# Substitutions in a nanobody directed at a Clostridioides DUF4116 protein

The target is a DUF4116 domain-containing protein from Clostridioides. Its site consists of helices and adjoining loops that present several aromatic side chains, along with polar and charged ones.

Target sequence: MQHEINLKRVSENGLYLKEVKEQTEDICLESVRQNGVYLYFVKNQTDDICREALKSNASAIYFIDSKKIDEYIEKFNIRELKATDTNKGVIAVKENGEWLFSLDCQKNISKDEFIDMIYNMDNVNKQIYTDFIENLG

Starting nanobody (VHH) sequence: EVKLVESGGGLVQPGGSLRLSCAASGFIFSISTMGWYRQTPGKQRDLVADIVLGDTTKYGDSVKGRFTISRDNTKNTVYLQMNSLKPEDTAVYYCAAKLRKFSPKRYWGQGTQVTVSS

Predicted complex (target, then binder):
């Protein structure tokens, strides 16, 4: 009963995970699949939960347990363009041979989508972003 | 480079109000835990308030109901509204940022002095 209510509420809005007292793995997965940054509210991070969070939003790397972070950086080929006064941060993750990008902590987008967003930016040094892409190999 | 710059401190009489601001740059502000701490000479920095993803807030017991933390993600700025100030609120107030959930690392501003005295 309570489990079914919680799963339904999380399926409607993944952020509801922060209100769930008894988090089961399926409830956590439902939340992070909607947006990986909801990993922040996961009390017990399993490998499956962390993997699904990174697939949804590479910026979830900021919420992964420090004991495991090097493993996930290596496993997912995680690369970071650090935010500065003049550029937004980007986390890149490699999934199934393709690079995905979390720009400014937003959910992952494809390389083509990322290039299109860079092209449409106004009053920014786009070279920082294109250099980042080129250095991914 | 992470950069945090506090402002809004000063001298105020008991019962008065102040609003502190902290301008942030050099990190992804919107997913970071932002907070205010305060310190008196010879003591550790104490949590005043923090605000996390989803705008969940936490306050120290001595300031609940009197202080309010908020943030504006479009301006990369976190605020502390301080009402009903008391002499025991006198301290240096520090803005803090925590970029990773499980790291103990916090980045700190230079601090701004708040003095509550008649």
């Amino acid at each position: 009963m309570q489990h079914e209510i919680n799963l339904k509420r999380v399926s409607e809005n993944g952020l509801y995970l922060k209100e769930v007292k008894e988090q089961t793995e399926d409830i956590c997965l439902e939340s992070v699949r909607q947006n990986g940054v909801y990993l922040y509210f996961v009390k017990n991070q399993t490998d499956d939960i962390c993997r699904e969070a990174l697939k949804s939003n590479a910026s979830a790397i900021y919420f992964i347990d420090s004991k495991k972070i090097d493993e996930y950086i290596e496993k997912f080929n995680i690369r970071e363009l650090k935010a500065t006064d003049t550029n937004k941060g980007v986390i890149a993750v490699k999934e199934n041979g393709e690079w995905l990008f979390s720009l400014d902590c937003q959910k992952n987008i494809s390389k083509d989508e990322f290039i299109d967003m860079i092209y449409n930016m106004d009053n920014v040094n786009k070279q920082i972003y294109t250099d980042f892409i080129e250095n991914l190999g | 480079e992470v950069k945090l710059v506090e402002s809004g401190g000063g001298l105020v009489q008991p019962g008065g109000s102040l609003r502190l601001s902290c301008a942030a740059s050099g990190f992804i502000f919107s997913i970071s835990t932002m907070g205010w701490y305060r310190q008196t000479p010879g003591k550790q920095r104490d949590l005043v308030a923090d605000i996390v993803l989803g705008d969940t807030t936490k306050y120290g017991d001595s300031v609940k109901g009197r202080f309010t933390i908020s943030r504006d993600n479009t301006k990369n700025t976190v605020y502390l509204q301080m009402n009903s100030l008391k002499p025991e609120d006198t301290a240096v107030y520090y803005c803090a940022a925590k970029l990773r959930k499980f790291s103990p690392k916090r980045y700190w501003g230079q601090g701004t002095q708040v003095t509550v005295s008649s």

Residues are numbered sequentially along each chain, not by an antibody scheme. All structures and binding outcomes described here come from computation, with none measured experimentally. Each mutant is made from, and compared with, the current lead, meaning the best design up to that point.

## CDR3 and the target segment around F63

The first mutant carries F102I in CDR3, where the phenylalanine lies against target Q45, F63, I64 and D65. It ranks worse than the starting design. Isoleucine retains only target D65, while binder R100 and K101 lose contacts with target Y62 and K101 also leaves target F63, although framework S25 gains packing on target D85. The ring probably helps to seat the neighboring stretch of CDR3.

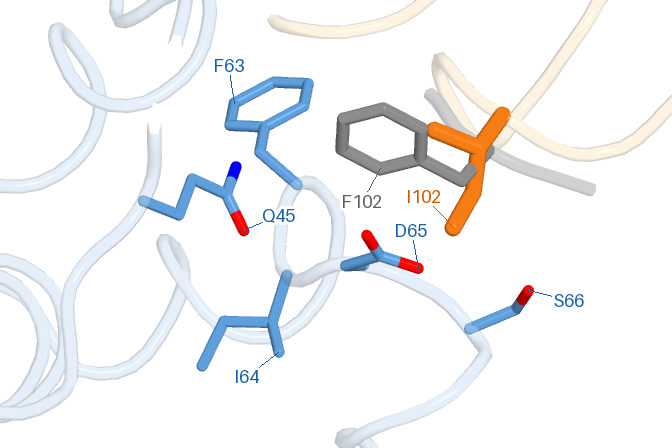
F102I beside target Q45, F63, I64 and D65, with the old side chain gray, the new one orange and target residues blue. Dashes in these pictures mark polar contacts in a single prediction; the text counts only contacts that most of the models share.

F102V places a still smaller side chain at the position facing target Q45 and F63 to D65. This mutant is a poorer predicted binder, and F102 stays. Its pose cannot be modelled reliably, but the result fits the idea that short, branched side chains cannot cover the surface that a ring does.

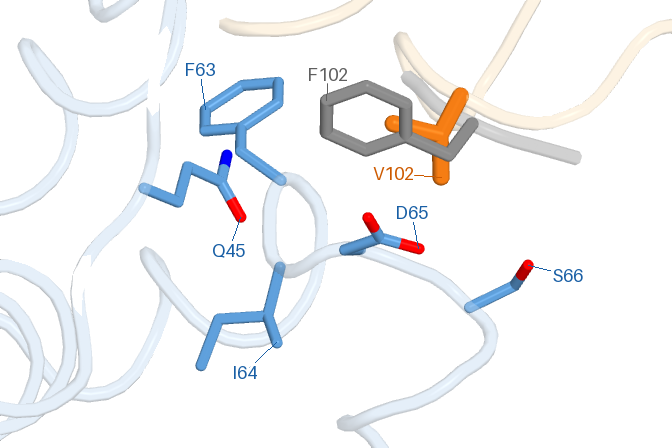
F102V with target Q45, F63, I64, D65 and S66.

Binder L99, also in CDR3, only grazes target Y62. With L99F, the ranking is essentially unchanged, so leucine is retained. The phenylalanine does pack against target Y62, which shows that an added contact need not improve a design.

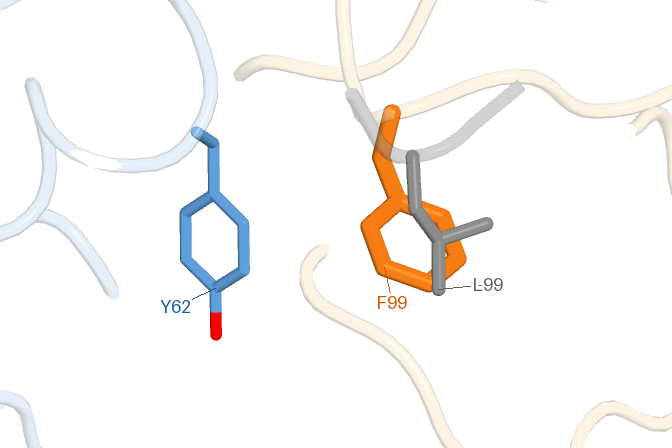
L99F next to target Y62.

## CDR1 near target Y62 and C105

I31F enlarges a CDR1 residue that rests on target Y62, F63 and C105. The mutant underperforms in silico and is set aside. No dependable pose is available to explain this, though the ring may be too bulky for the space that isoleucine fills.

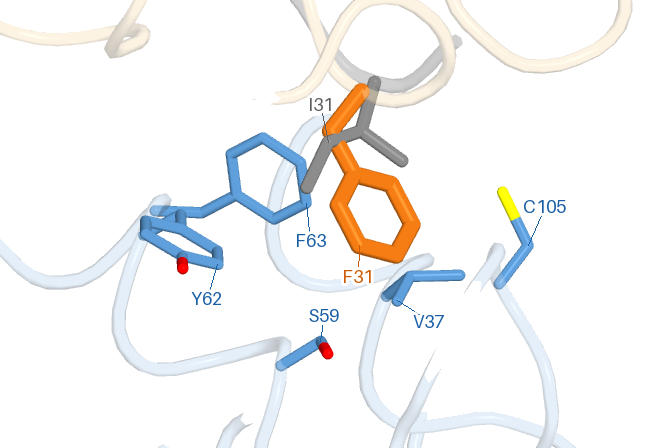
I31F among target V37, S59, Y62, F63 and C105.

The adjacent substitution S30V replaces a serine that skims target D104 and C105. It ranks level with the current lead and is not kept. Valine makes only a glancing contact with target C105, so this position probably lies too far out for added hydrophobic surface to matter.

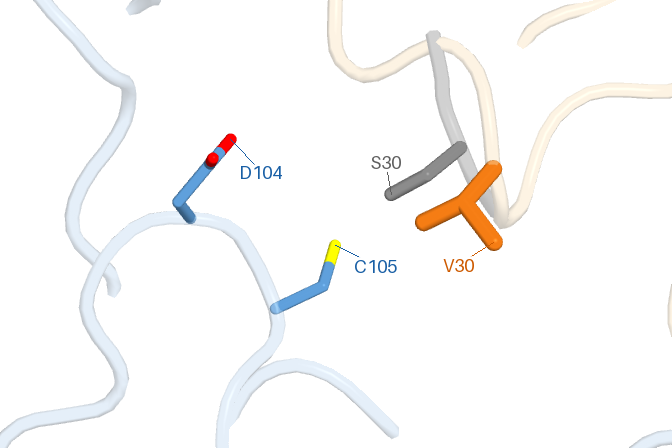
S30V near target D104 and C105.

## CDR2 and the helical surface around target Y40

L53V shortens a CDR2 side chain that contacts target V37, Y40 and F63. The mutant ranks better and becomes the current lead. Valine keeps these partners and adds target F41, although the backbone of binder G54 loses its hydrogen bond to target K18. A compact side chain that branches close to the backbone may fit more snugly against this largely aromatic patch.

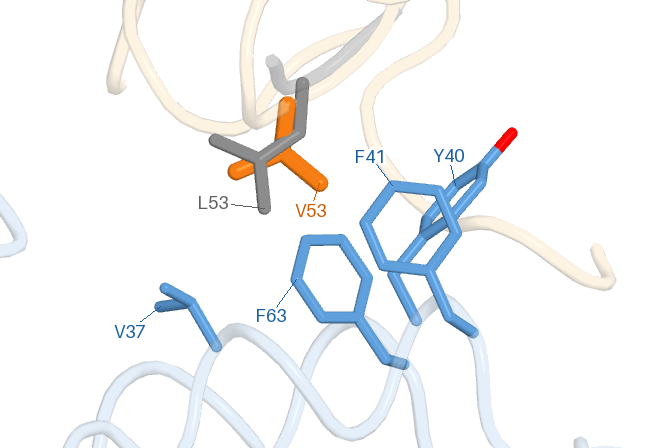
L53V with target V37, Y40, F41 and F63.

G54A adds a methyl group at the next position, where glycine now makes only faint contact with target L15 and K18. The result is a better predicted binder, and A54 is carried forward with V53. Alanine packs against target L15 and binder T56 gains contact with target F41, while binder I28 loses target C105. The methyl probably covers a little more nonpolar surface, and replacing glycine may also stiffen the loop.

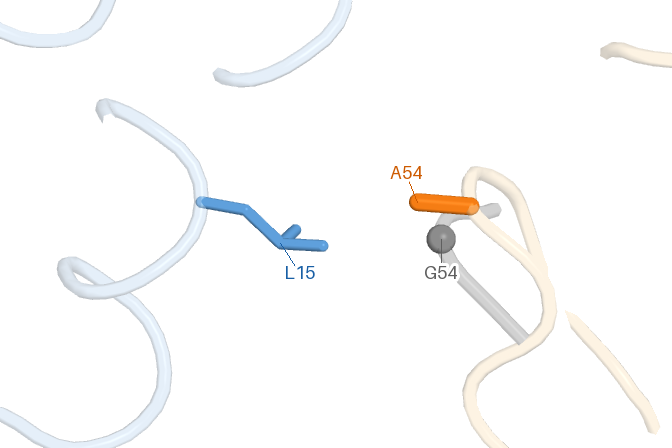
G54A beside target L15.

V52E introduces a negative charge where the binder's valine sits against target Y40 and F41. It ranks far worse, and valine remains. Glutamate hydrogen-bonds to target Y40 and still packs against it, but no longer reaches F41. Other contacts shift too: binder V53 leaves target V37, binder A54 replaces T56 on target F41, and binder I28 trades target Y62 for C105. The new hydrogen bond is unlikely to repay the cost of stripping water from a carboxylate beside aromatic rings.

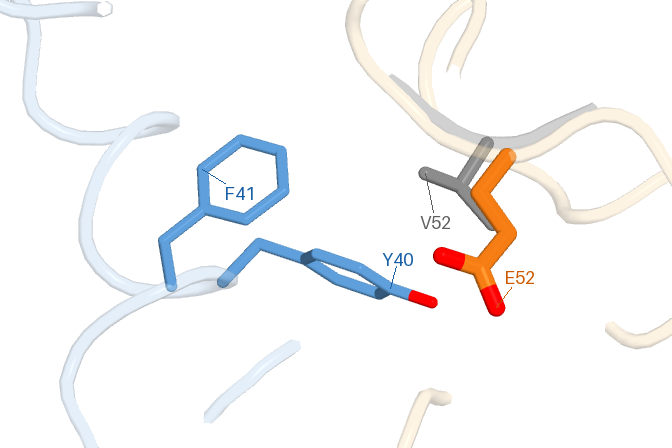
V52E with target Y40 and F41.

## CDR1 between the aromatic residues and the target loops

I31F is next made in the lead containing V53 and A54, where isoleucine still contacts target Y62, F63 and C105. The mutant is a poorer predicted binder in this background too, and I31 is kept. Here the ring can be placed: it holds target Y62 and F63 and reaches V37 and S59, but gives up C105. Both results suggest that the shape of isoleucine suits this position better than a larger ring does.

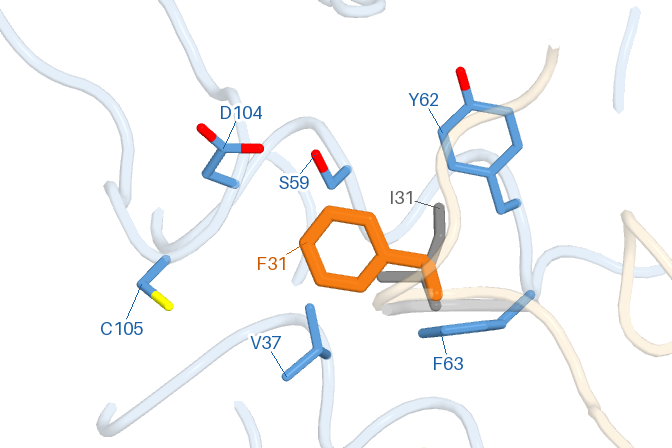
I31F in the V53 and A54 background, with target V37, S59, Y62, F63 and C105.

I28S puts a small polar residue in place of a CDR1 isoleucine that lies on target Y62 and G89. This mutant outperforms the current lead in silico and replaces it. Serine only brushes target Y62, A83, G89 and C105. Elsewhere, a backbone hydrogen bond forms between binder F102 and target S66, and the bond from binder S25 to target D85 disappears. The local contacts do not explain the gain, but removing bulk may let the nanobody settle in a way that favors CDR3.

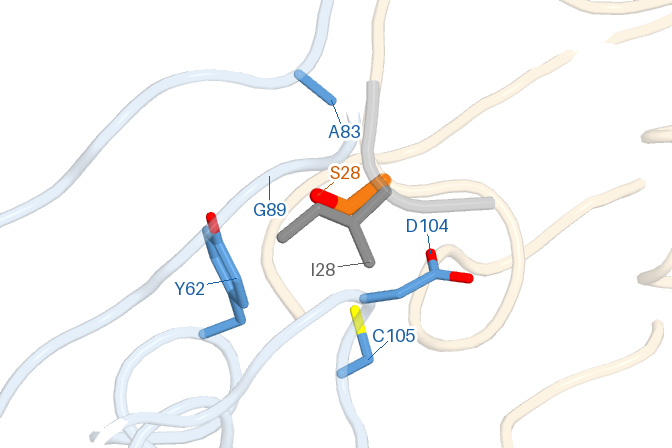
I28S among target Y62, A83, G89, D104 and C105.

## CDR3 along the target backbone

K101D shortens a CDR3 side chain and reverses its charge. The lysine lies across target Y40 and F63, donates a hydrogen bond to the backbone of Y40, and pairs its own backbone with that of target Y62. The mutant is a far poorer predicted binder and is dropped. Its placement on the target is uncertain, so new contacts cannot be assigned. Aspartate has neither the long aliphatic stem nor the terminal donor of lysine, and probably cannot replace its packing or its side-chain bond.

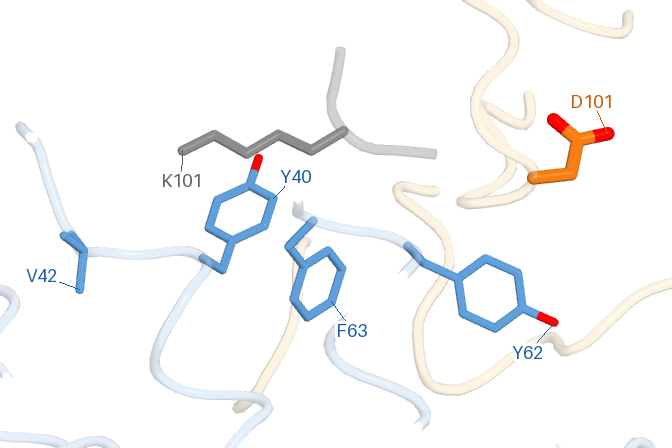
K101D laid onto the earlier design's pose, with target Y40, V42, Y62 and F63.

F102Y adds a hydroxyl to the ring that now contacts target F63, I64 and D65. The two designs rank about equally, and phenylalanine stays. Tyrosine preserves this packing, though the backbone hydrogen bond to target S66 is lost. Taken with the isoleucine and valine mutants, this suggests that the aromatic ring is the important feature.

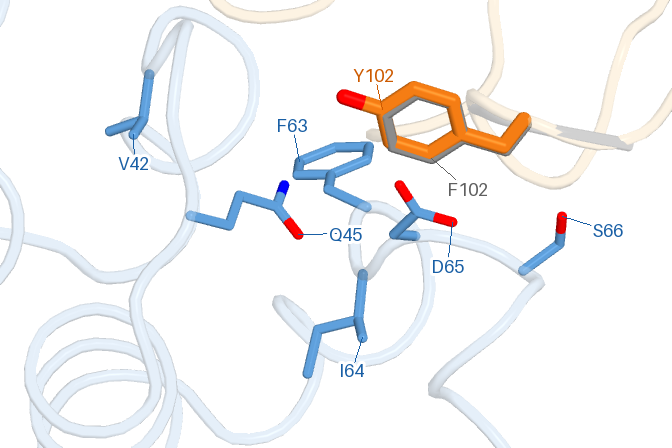
F102Y with target Q45, F63, I64, D65 and S66.

In R100Y, tyrosine replaces a binder arginine that leans on target Y62. Predicted binding is much the same, leaving the current lead in place. The tyrosine contacts target Y62 and I69, binder S25 regains its bond to target D85, and binder F102 packs on target S66 instead of hydrogen-bonding to it. Either side chain offers a broad surface to target Y62, so the positive charge appears dispensable.

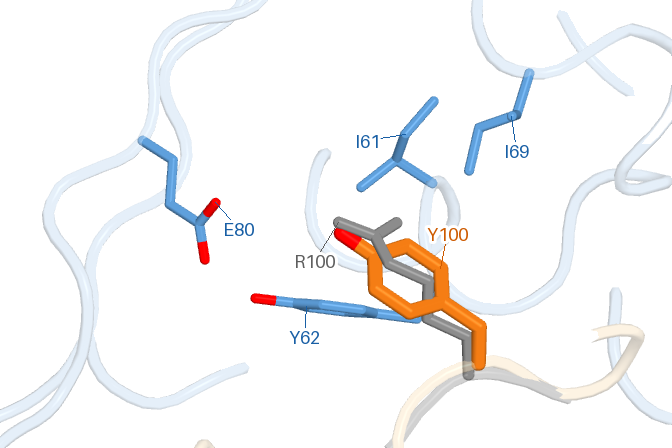
R100Y near target I61, Y62, I69 and E80.

## CDR2 and CDR1 facing target K18, Y40 and D85

T56A trims a CDR2 threonine that hydrogen-bonds to target K18 and touches target F41. The mutant neither gains nor loses appreciably in rank and is not adopted. Alanine keeps the F41 contact without the bond to K18. Binder S25 again bonds to target D85, while binder F102 loses its bond to target S66. The lysine interaction may be worth little because water competes for it.

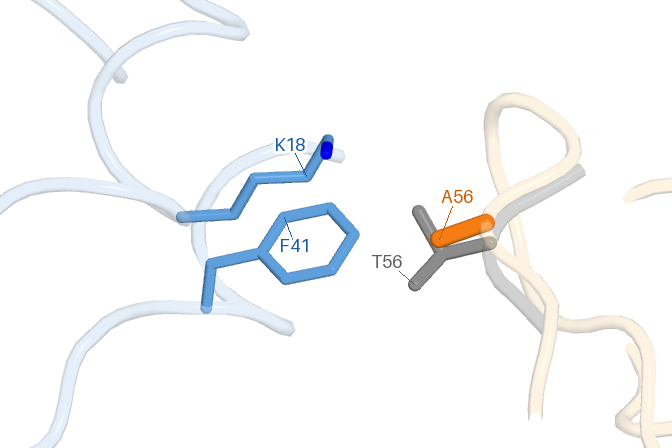
T56A with target K18 and F41.

V52Y brings a large aromatic side chain to the position where valine meets target Y40 and F41. It underperforms the current lead in silico and is not retained. The tyrosine contacts only target Y40, and binder T56 loses its bond to target K18, although binder S25 recovers its bond to target D85. Both glutamate and tyrosine lose target F41, which suggests that a compact nonpolar residue best fits against the two rings.

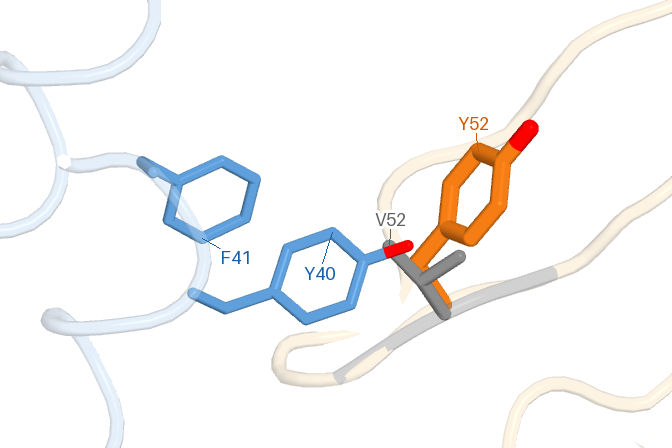
V52Y beside target Y40 and F41.

G26N gives a side chain to a CDR1 glycine in marginal contact with target A83, T84 and D85. The ranking holds steady, and glycine is kept. Asparagine forms a hydrogen bond to the backbone of target D85, but at this edge of the site the bond probably does little more than replace one with water.

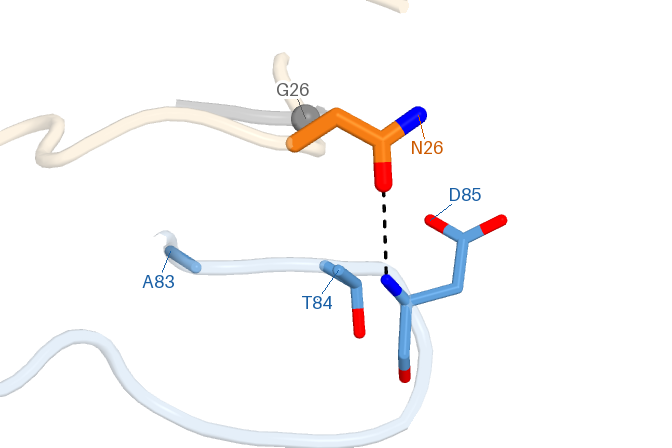
G26N near target A83, T84 and D85.

## The interface as a whole

The best design combines L53V, G54A and I28S. It ranks far better than the starting nanobody, and its interface is predicted with confidence.

Final nanobody sequence: EVKLVESGGGLVQPGGSLRLSCAASGFSFSISTMGWYRQTPGKQRDLVADIVVADTTKYGDSVKGRFTISRDNTKNTVYLQMNSLKPEDTAVYYCAAKLRKFSPKRYWGQGTQVTVSS

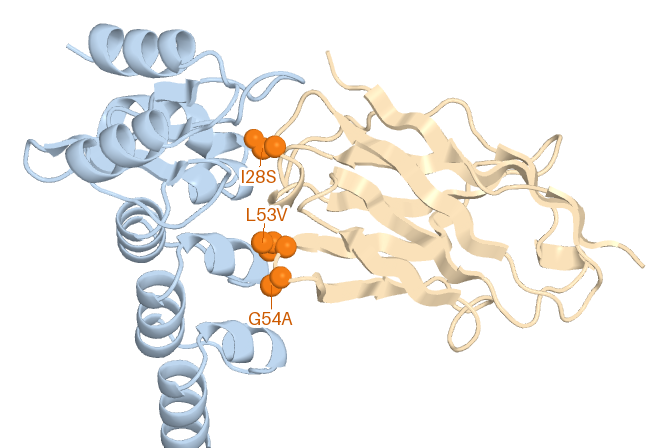
The final complex, with the target pale blue, the binder pale orange and the side chains that differ from the start as orange spheres.

The predictions favor a binder that fits closely around target Y40, F41, Y62 and F63. In CDR3, they favor lysine at 101, which spans aromatic side chains and bonds to the target backbone, and an aromatic ring at 102, either phenylalanine or tyrosine. In CDR2, they favor small nonpolar residues: valine at 52 and 53 against target Y40 and F41, and alanine at 54 against target L15. In CDR1, isoleucine is preferred over phenylalanine at 31, and serine over isoleucine at 28.

Binder positions 26, 30, 56, 99 and 100 tolerate the substitutions tested, and extra contacts there bring no clear predicted benefit. The changes to avoid, according to the predictions, are acidic residues at 52 or 101 above all, followed by bulky rings at 31 or 52 and short branched side chains at 102.